Q: What are the sequences?

A: The target, a Panacea domain-containing protein from Faecalibacterium: MDSASGRLSAALLLLYYIQGNYAAIYDKPLFDAPCEAWVHGPVYRNVYNLFRDFKYNPIDDARFMPLKESALPLTPEAKEVVDRVLDTFGMYSGKVLESITHKEAPWLDARKGFLPDETSHAEISLDAMKEYFKKVDEKYNIRTEDGLRKYIKNMI

The starting nanobody: QVQLVESGGGSVQAGGSLRLSCAASGNTHSIAILGWFRQAPGKEREGVAALDRQTDITYYADSVKGRFTVSLDNAKNTVYLQMNSLKPEDTALYYCAAAKNPFILDLFNPEEYDYWGQGTQVTVSA

Predicted structure:
Amino acid sequence: MDSASGRLSAALLLLYYIQGNYAAIYDKPLFDAPCEAWVHGPVYRNVYNLFRDFKYNPIDDARFMPLKESALPLTPEAKEVVDRVLDTFGMYSGKVLESITHKEAPWLDARKGFLPDETSHAEISLDAMKEYFKKVDEKYNIRTEDGLRKYIKNMI
Amino acid sequence: QVQLVESGGGSVQAGGSLRLSCAASGNTHSIAILGWFRQAPGKEREGVAALDRQTDITYYADSVKGRFTVSLDNAKNTVYLQMNSLKPEDTALYYCAAAKNPFILDLFNPEEYDYWGQGTQVTVSA
Repeated sequence: MDSASGRLSAALLLLYYIQGNYAAIYDKPLFDAPCEAWVHGPVYRNVYNLFRDFKYNPIDDARFMPLKESALPLTPEAKEVVDRVLDTFGMYSGKVLESITHKEAPWLDARKGFLPDETSHAEISLDAMKEYFKKVDEKYNIRTEDGLRKYIKNMI
Repeated sequence: QVQLVESGGGSVQAGGSLRLSCAASGNTHSIAILGWFRQAPGKEREGVAALDRQTDITYYADSVKGRFTVSLDNAKNTVYLQMNSLKPEDTALYYCAAAKNPFILDLFNPEEYDYWGQGTQVTVSA
């Protein structure tokens, strides 16, 4: 059973996989935000900060209005990617997902020059994510649930 | 493998100020969260302030907001707690703590922290 911190980690990593898959399939980002190569895997800092701001600076409706609006219905294309990633990766813990990202080029390349446990703000570029997940798509067919499931099972 | 040593405690009259220091040594590059806790006699240890090294954002317990400021000197591996407008209820043993996990949700839960100092006493007289 995962801890609360494990659930936050899992959510952030699922978001990374959603963006990577979407960008590989549609050649553009689902959302425009920088991704950083933290010790514990790829992290969207703005999402991480939002969880902290909600916890420690409650009741600021103006700060949460853009988040509520970004939660409006996704396009059919985006929804399909989100659902596929959640259905294939969503049962895994943050620790398992973290371990998988440590084997993937986007995180590994961004970590070059850092100690394994060294805090980093190094960016994982969208191009790095697109390049990697296009190769995954060529080998596993990430446009299908079966293909994406085969990928993650091979990475465990 | 991280060691934390607090200093700067002492006695002060209400309304006064103190600056606590926490010198970190060892594998300090692995620290993601730095926290200040305190424990008054007969009470449980409580979180006071935290600094997230990944984002440089600071957090404060409601009882100290506006009076206490946490800061970090990366070159010296030293975190500071500036305590202004001190009150008798601030009297406590103050601890520095460090966590490697940046995803802890409750920054003021002592169980989430991996390394602890020995504490420095702050006494505020009326």

Numbering runs sequentially along each chain, without an antibody scheme. All structures and binding effects here are computed, not measured.

Q: Where does the nanobody sit?

A: Its CDR3 meets target helices bearing Ser5 to Leu12 and Arg45 to Tyr56, plus loop residues Trp38, His40 and Val43. CDR2 lies near target Trp38 and Tyr48, and CDR1 along the target loop around Asp117.

Q: In CDR2, Tyr59 rests against target Arg52 and Tyr56. What does Y59W do?

A: The calculation strongly disfavors it and finds no reliable binding arrangement. The larger indole may not fit where tyrosine does.

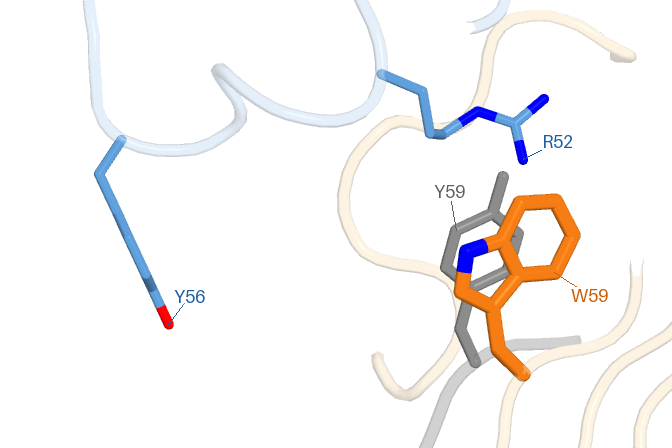
Y59W beside target Arg52 and Tyr56, with the old side chain gray, the new one orange and target residues blue. In every panel, a dashed line is a polar contact in that particular model; only those that persist from model to model count as bonds in the text.

Q: Phe103 in CDR3 fills a pocket lined by target Ser5, Leu8, Ser9, Leu12, Trp38, His40, Val43 and Tyr48. What about F103L?

A: It is heavily disfavored, and its placement is uncertain. With the surrounding loop unchanged, leucine probably cannot replace the ring's broad contact.

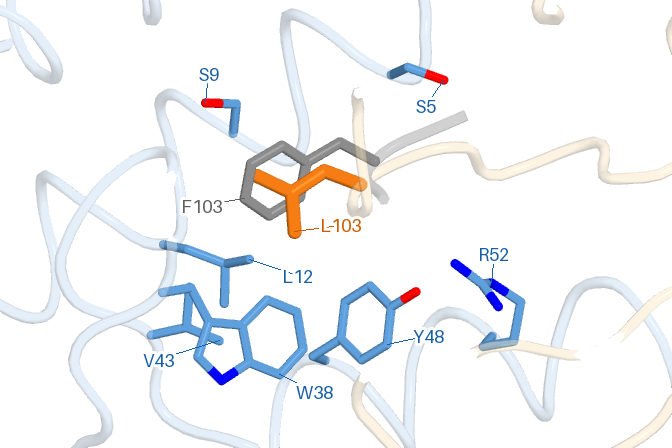
F103L among target Leu12, Trp38, Val43 and Tyr48.

Q: And F103R, in the same pocket?

A: Again strongly disfavored, with no dependable model of the complex. Burying a charge among largely nonpolar side chains is likely costly.

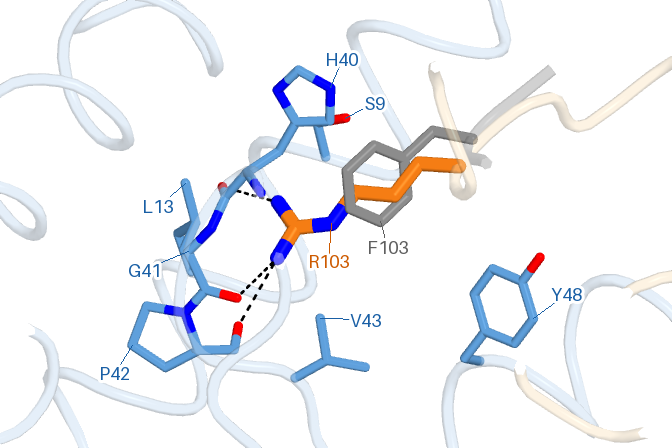
F103R near target Ser9, His40, Val43 and Tyr48.

Q: Take T55N+K100R+P102I+F103Q. Besides Phe103's pocket, this involves Thr55 against target Tyr48, Lys100 grazing target His40, and Pro102 against target Trp38 and His40.

A: The calculation disfavors this variant by a wide margin and cannot place it reliably. Polar glutamine in the pocket is a suspect, but no edit is isolated.

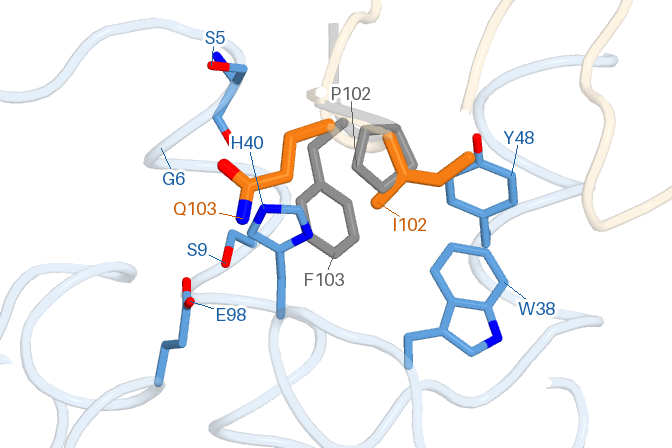
F103Q and P102I, laid onto the earlier design's pose, near target Trp38, His40 and Tyr48.

Q: How about T55I+I104F+D106N+L107N? Thr55 meets target Tyr48. In CDR3, Ile104's backbone bonds to target Arg52, Asp106 brushes target Lys55 and Tyr56, and Leu107 contacts Arg52 and Tyr56.

A: It is disfavored. Ile55 adds target Arg45 and Asn49, and Asn107 hydrogen-bonds to Arg52, but binder positions 59, 105 and 107 lose contacts with Tyr56. That loss may outweigh the gains.

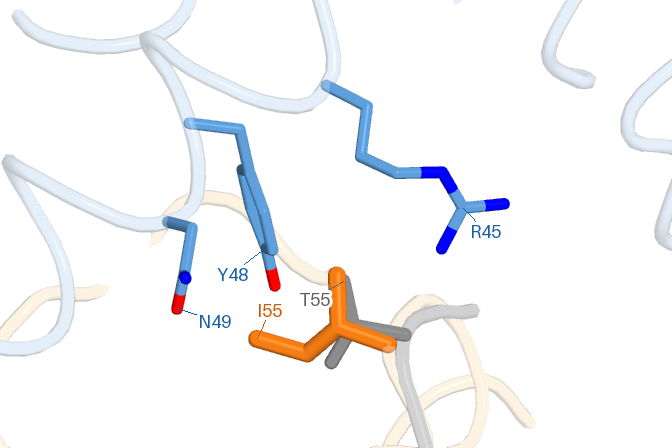
T55I beside target Arg45, Tyr48 and Asn49.

Q: Ile104 holds target Arg52 through its backbone. What follows from I104R alone?

A: The calculation disfavors it. The backbone bond survives and neighboring residues even gain contacts, so the contacts leave this result unexplained.

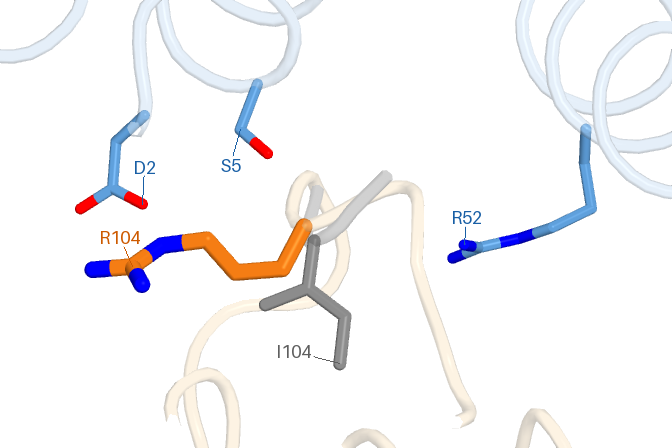
I104R near target Asp2, Ser5 and Arg52.

Q: Gln54 in CDR2 lies against target Trp38 and Thr119, its backbone bonding to target Arg45 and His121. What does Q54M do?

A: This edit is favored and becomes the incumbent, the best design so far. Met54 keeps those contacts, while binder Thr55 gains target Arg45 and Pro102 settles against target Tyr48. A flexible nonpolar chain plausibly suits the tryptophan better than an amide does.

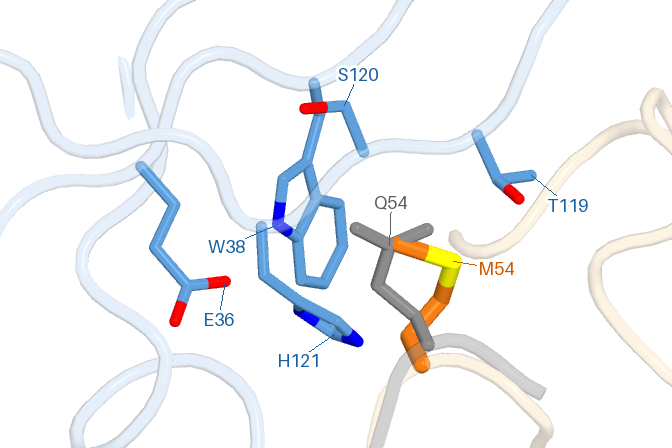
Q54M beside target Trp38, Thr119 and His121.

Q: Leu107 leans on target Arg52 and Tyr56, with a backbone bond to the latter. What about L107I?

A: It comes out disfavored. Ile107 retains only Arg52, and binder Tyr59, Leu105 and Phe108 also lose their hold on Tyr56. Branching next to the backbone may upset the whole cluster.

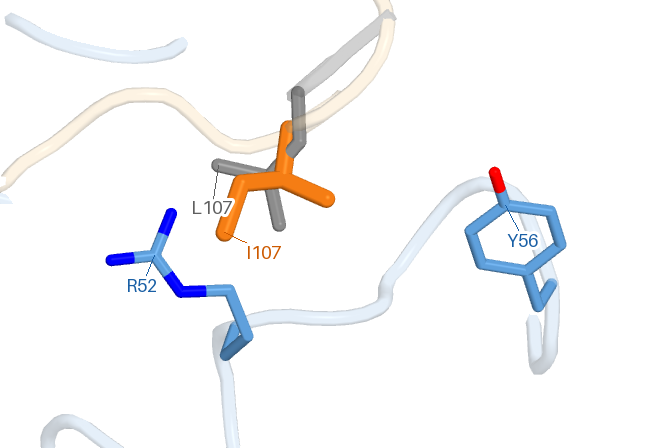
L107I beside target Arg52 and Tyr56.

Q: Back in Phe103's pocket, how does F103W fare?

A: The calculation disfavors it. Trp103 keeps most pocket contacts but loses target Trp38, and binder Pro102 no longer rests on target Tyr48. The bigger ring probably seats awkwardly.

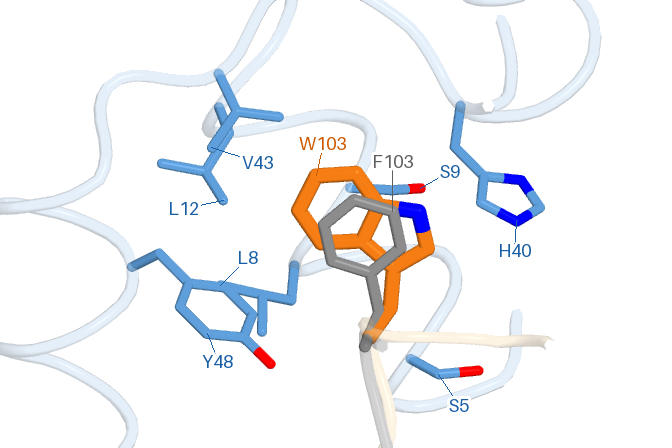
F103W among target Leu8, Leu12, His40 and Tyr48.

Q: Leu105 in CDR3 touches target Ala4 and Leu8, and its backbone bonds to target Tyr56. What comes of L105Y?

A: It is favored and joins Met54 in the incumbent. Tyr105 trades Leu8 for target Lys55, and the backbones of binder residues 103 and 105 gain bonds to target Ser5. This edge may prefer a more polar residue, although binder Glu112 now approaches like-charged target Asp2.

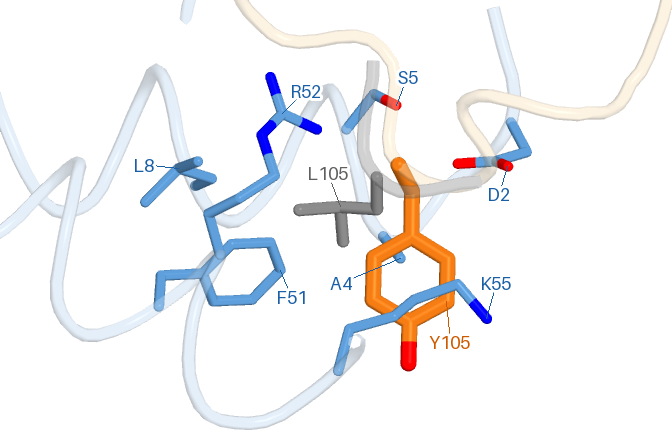
L105Y near target Ala4, Ser5, Leu8 and Lys55.

Q: Asn109 in CDR3 has no lasting target contact. Does N109D matter?

A: The calculation is essentially indifferent, so the incumbent stays. Asp109 also finds no partner, and easing the approach of binder Glu112 to target Asp2 brings no evident benefit.

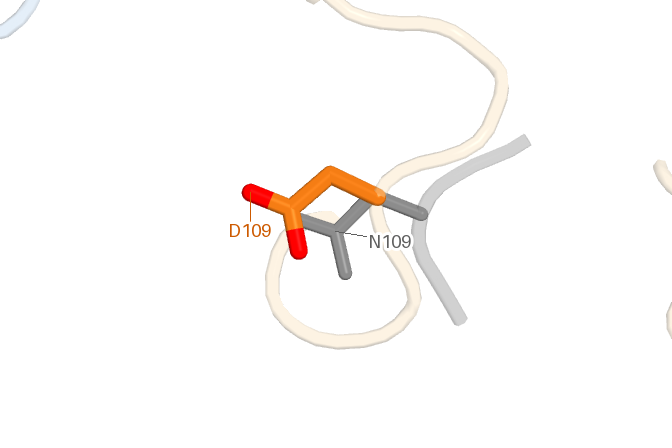
N109D, with no target residue close enough to draw.

Q: Tyr105 touches target Ala4 and Lys55, with backbone bonds to target Ser5 and Tyr56. What about Y105D?

A: It is neither favored nor disfavored, and Tyr105 stays. Asp105 keeps only Ala4, while binder Glu112 moves clear of target Asp2. Losses and relief may cancel, and the ring seems dispensable.

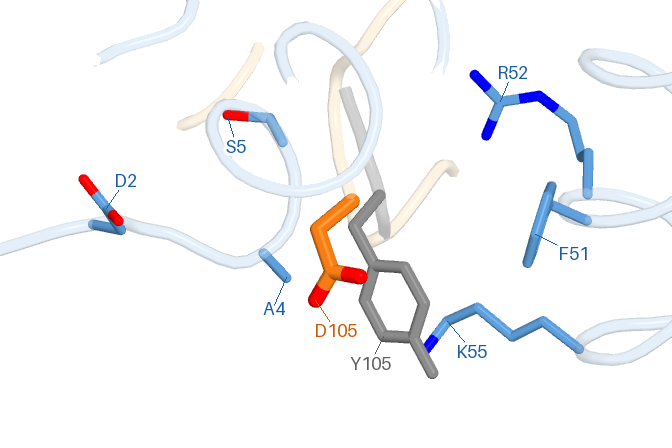
Y105D near target Ala4, Ser5 and Lys55.

Q: Consider H29S+I31S+Y59T+Y105D. In CDR1, His29 engages target Leu115, Asp117, Glu118 and Thr119, which Ile31 just reaches. Tyr59 and Tyr105 sit as before.

A: This variant is strongly disfavored. Ser29 keeps only a backbone bond to Thr119, Ser31 makes no stable contact, and Thr59 loses target Arg52. Since Y105D alone is neutral, the other shortened side chains are likelier causes.

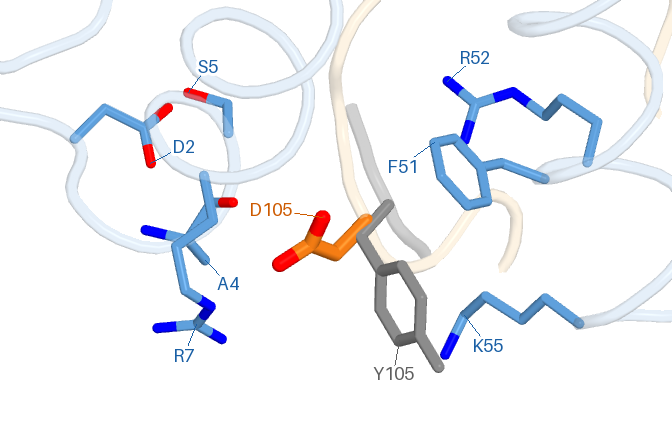
Y105D in this variant, near target Ala4, Arg7 and Lys55.

Q: What of M54Q+I57K+P102G+F103Y? Met54 meets target Trp38 and Thr119, Ile57 in CDR2 skims target Asn49, Pro102 touches target Trp38, His40 and Tyr48, and Phe103 fills its pocket.

A: The calculation weighs heavily against it. Lys57 forms a salt bridge with target Asp53, but Gly102 keeps only backbone bonds, and Tyr103 loses target Leu8, Trp38 and Tyr48. Poorer pocket contact and undoing Met54 may both contribute.

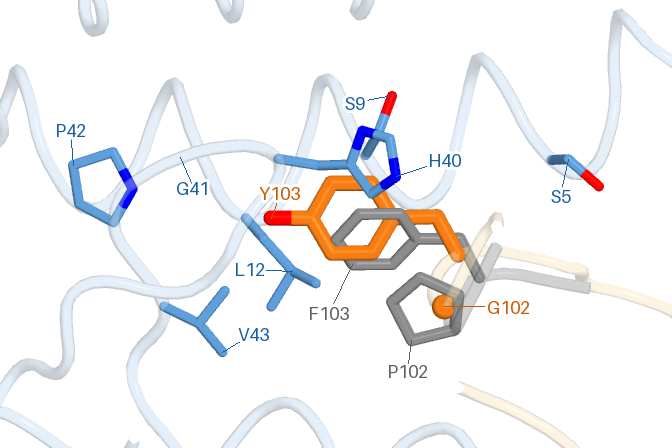
F103Y and P102G near target Ser9, Leu12, His40 and Val43.

Q: And N27K+I31K+Y59E+F103L? Asn27 in CDR1 hydrogen-bonds to target Asp117, Ile31 grazes target Thr119, Tyr59 covers target Arg52 and Tyr56, and Phe103 occupies the pocket.

A: Strongly disfavored, with no trustworthy arrangement to inspect. F103L alone behaves similarly in the starting design, so little can be concluded about the new charges.

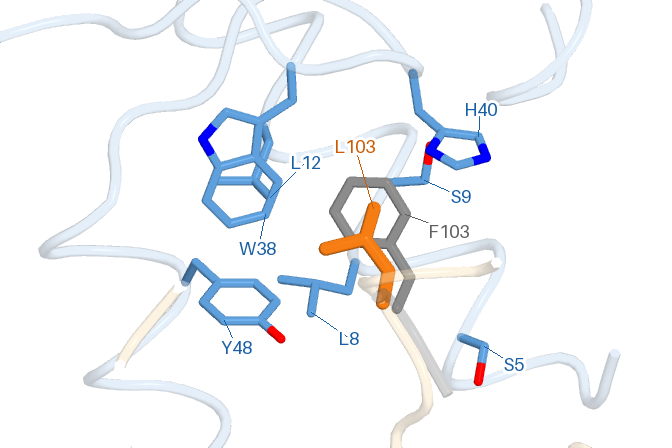
F103L, laid onto the earlier design's pose, near target Leu12, Trp38 and Tyr48.

Q: What happens with L107G, at the leucine against target Arg52 and Tyr56?

A: The calculation disfavors it sharply. Gly107 holds nothing steadily, and binder Tyr105 loses its backbone bond to Tyr56. Leucine probably both covers this patch and braces the loop.

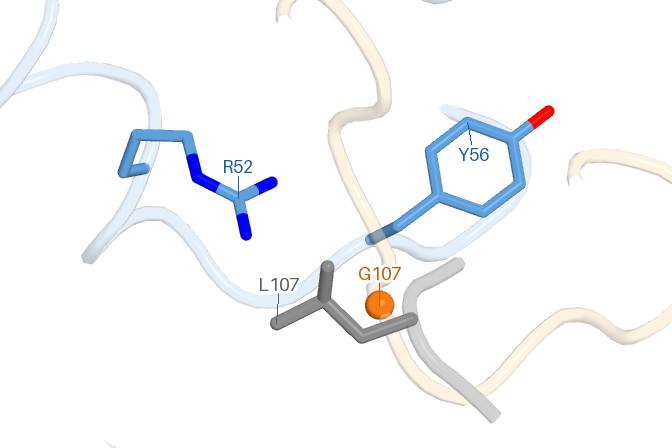
L107G beside target Arg52 and Tyr56.

Q: Take I57R+P102G+F103L+Y105D. Ile57 skims target Asn49, Pro102 lies against target Trp38, His40 and Tyr48, Phe103 is in the pocket, and Tyr105 touches target Ala4 and Lys55.

A: It is favored, and all these edits enter the incumbent. Arg57 forms a salt bridge with target Asp53, and Gly102 retains backbone bonds to target Tyr48 and Arg52. Leu103 contacts target Ser9, Trp38, His40, Val43 and Tyr48. Asp105 now hydrogen-bonds to the backbone of target Gly6, Arg7 and Leu8, at a helix start, where exposed amide groups suit a carboxylate. Binder Asp106 and framework Lys65 gain bonds to target Tyr56, though binder Asp52 loses a salt bridge to Arg52.

Alone, F103L is strongly disfavored and Y105D neutral, so the edits appear to cooperate. Glycine may let the loop reseat, but no single edit can take the credit.

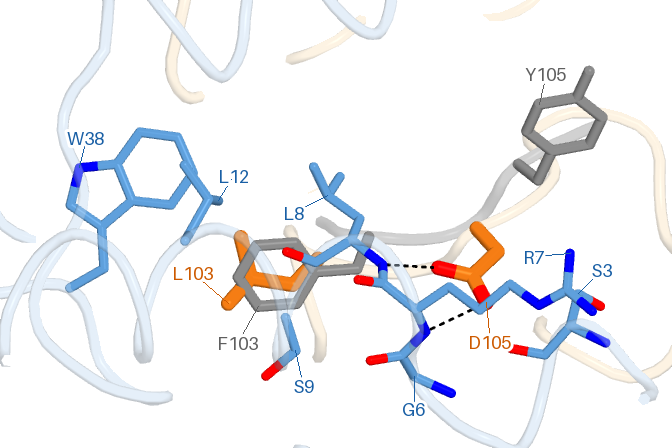
F103L and Y105D near target Gly6, Arg7, Leu8 and Trp38.

Q: Asn109 now faintly touches target Ser3. What does N109D do here?

A: The calculation shows no real preference, and Asn109 stays. Aspartate makes no steady contact, suggesting a peripheral position.

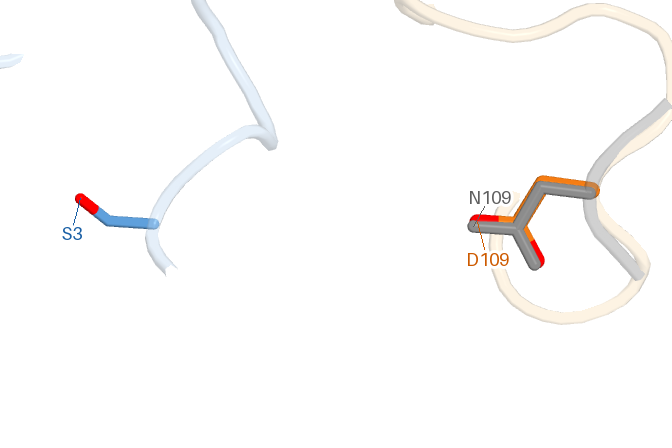
N109D near target Ser3.

Q: Which design is best overall?

A: The incumbent, Q54M+I57R+P102G+F103L+L105D relative to the start. The calculation favors it greatly over the starting design and models its interface with confidence.

Its sequence: QVQLVESGGGSVQAGGSLRLSCAASGNTHSIAILGWFRQAPGKEREGVAALDRMTDRTYYADSVKGRFTVSLDNAKNTVYLQMNSLKPEDTALYYCAAAKNGLIDDLFNPEEYDYWGQGTQVTVSA

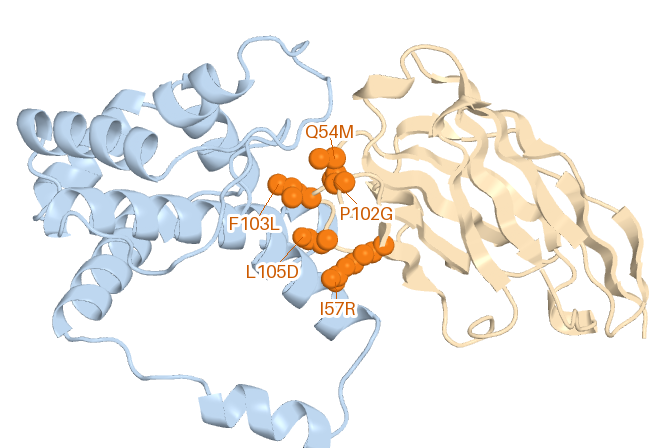
The final complex, target pale blue and binder pale orange, with side chains that differ from the start as orange spheres.

Q: What does this target want from a binder?

A: The predictions favor keeping Tyr59 and Leu107 around target Arg52 and Tyr56, and methionine at binder position 54 against target Trp38. They favor a nonpolar pocket residue at 103: phenylalanine in the original loop, or leucine when accompanied by Arg57, Gly102 and Asp105. In that combination, Arg57 pairs with target Asp53 and Asp105 caps a target helix. His29 and Asn27 hold the target's Asp117 loop, though neither is tested alone.

The predictions disfavor charge or extra bulk at binder position 103, tryptophan at 59, arginine at 104, and isoleucine or glycine at 107. Added contacts are no guarantee of better predicted binding, and an edit disfavored alone can still belong in a favored combination.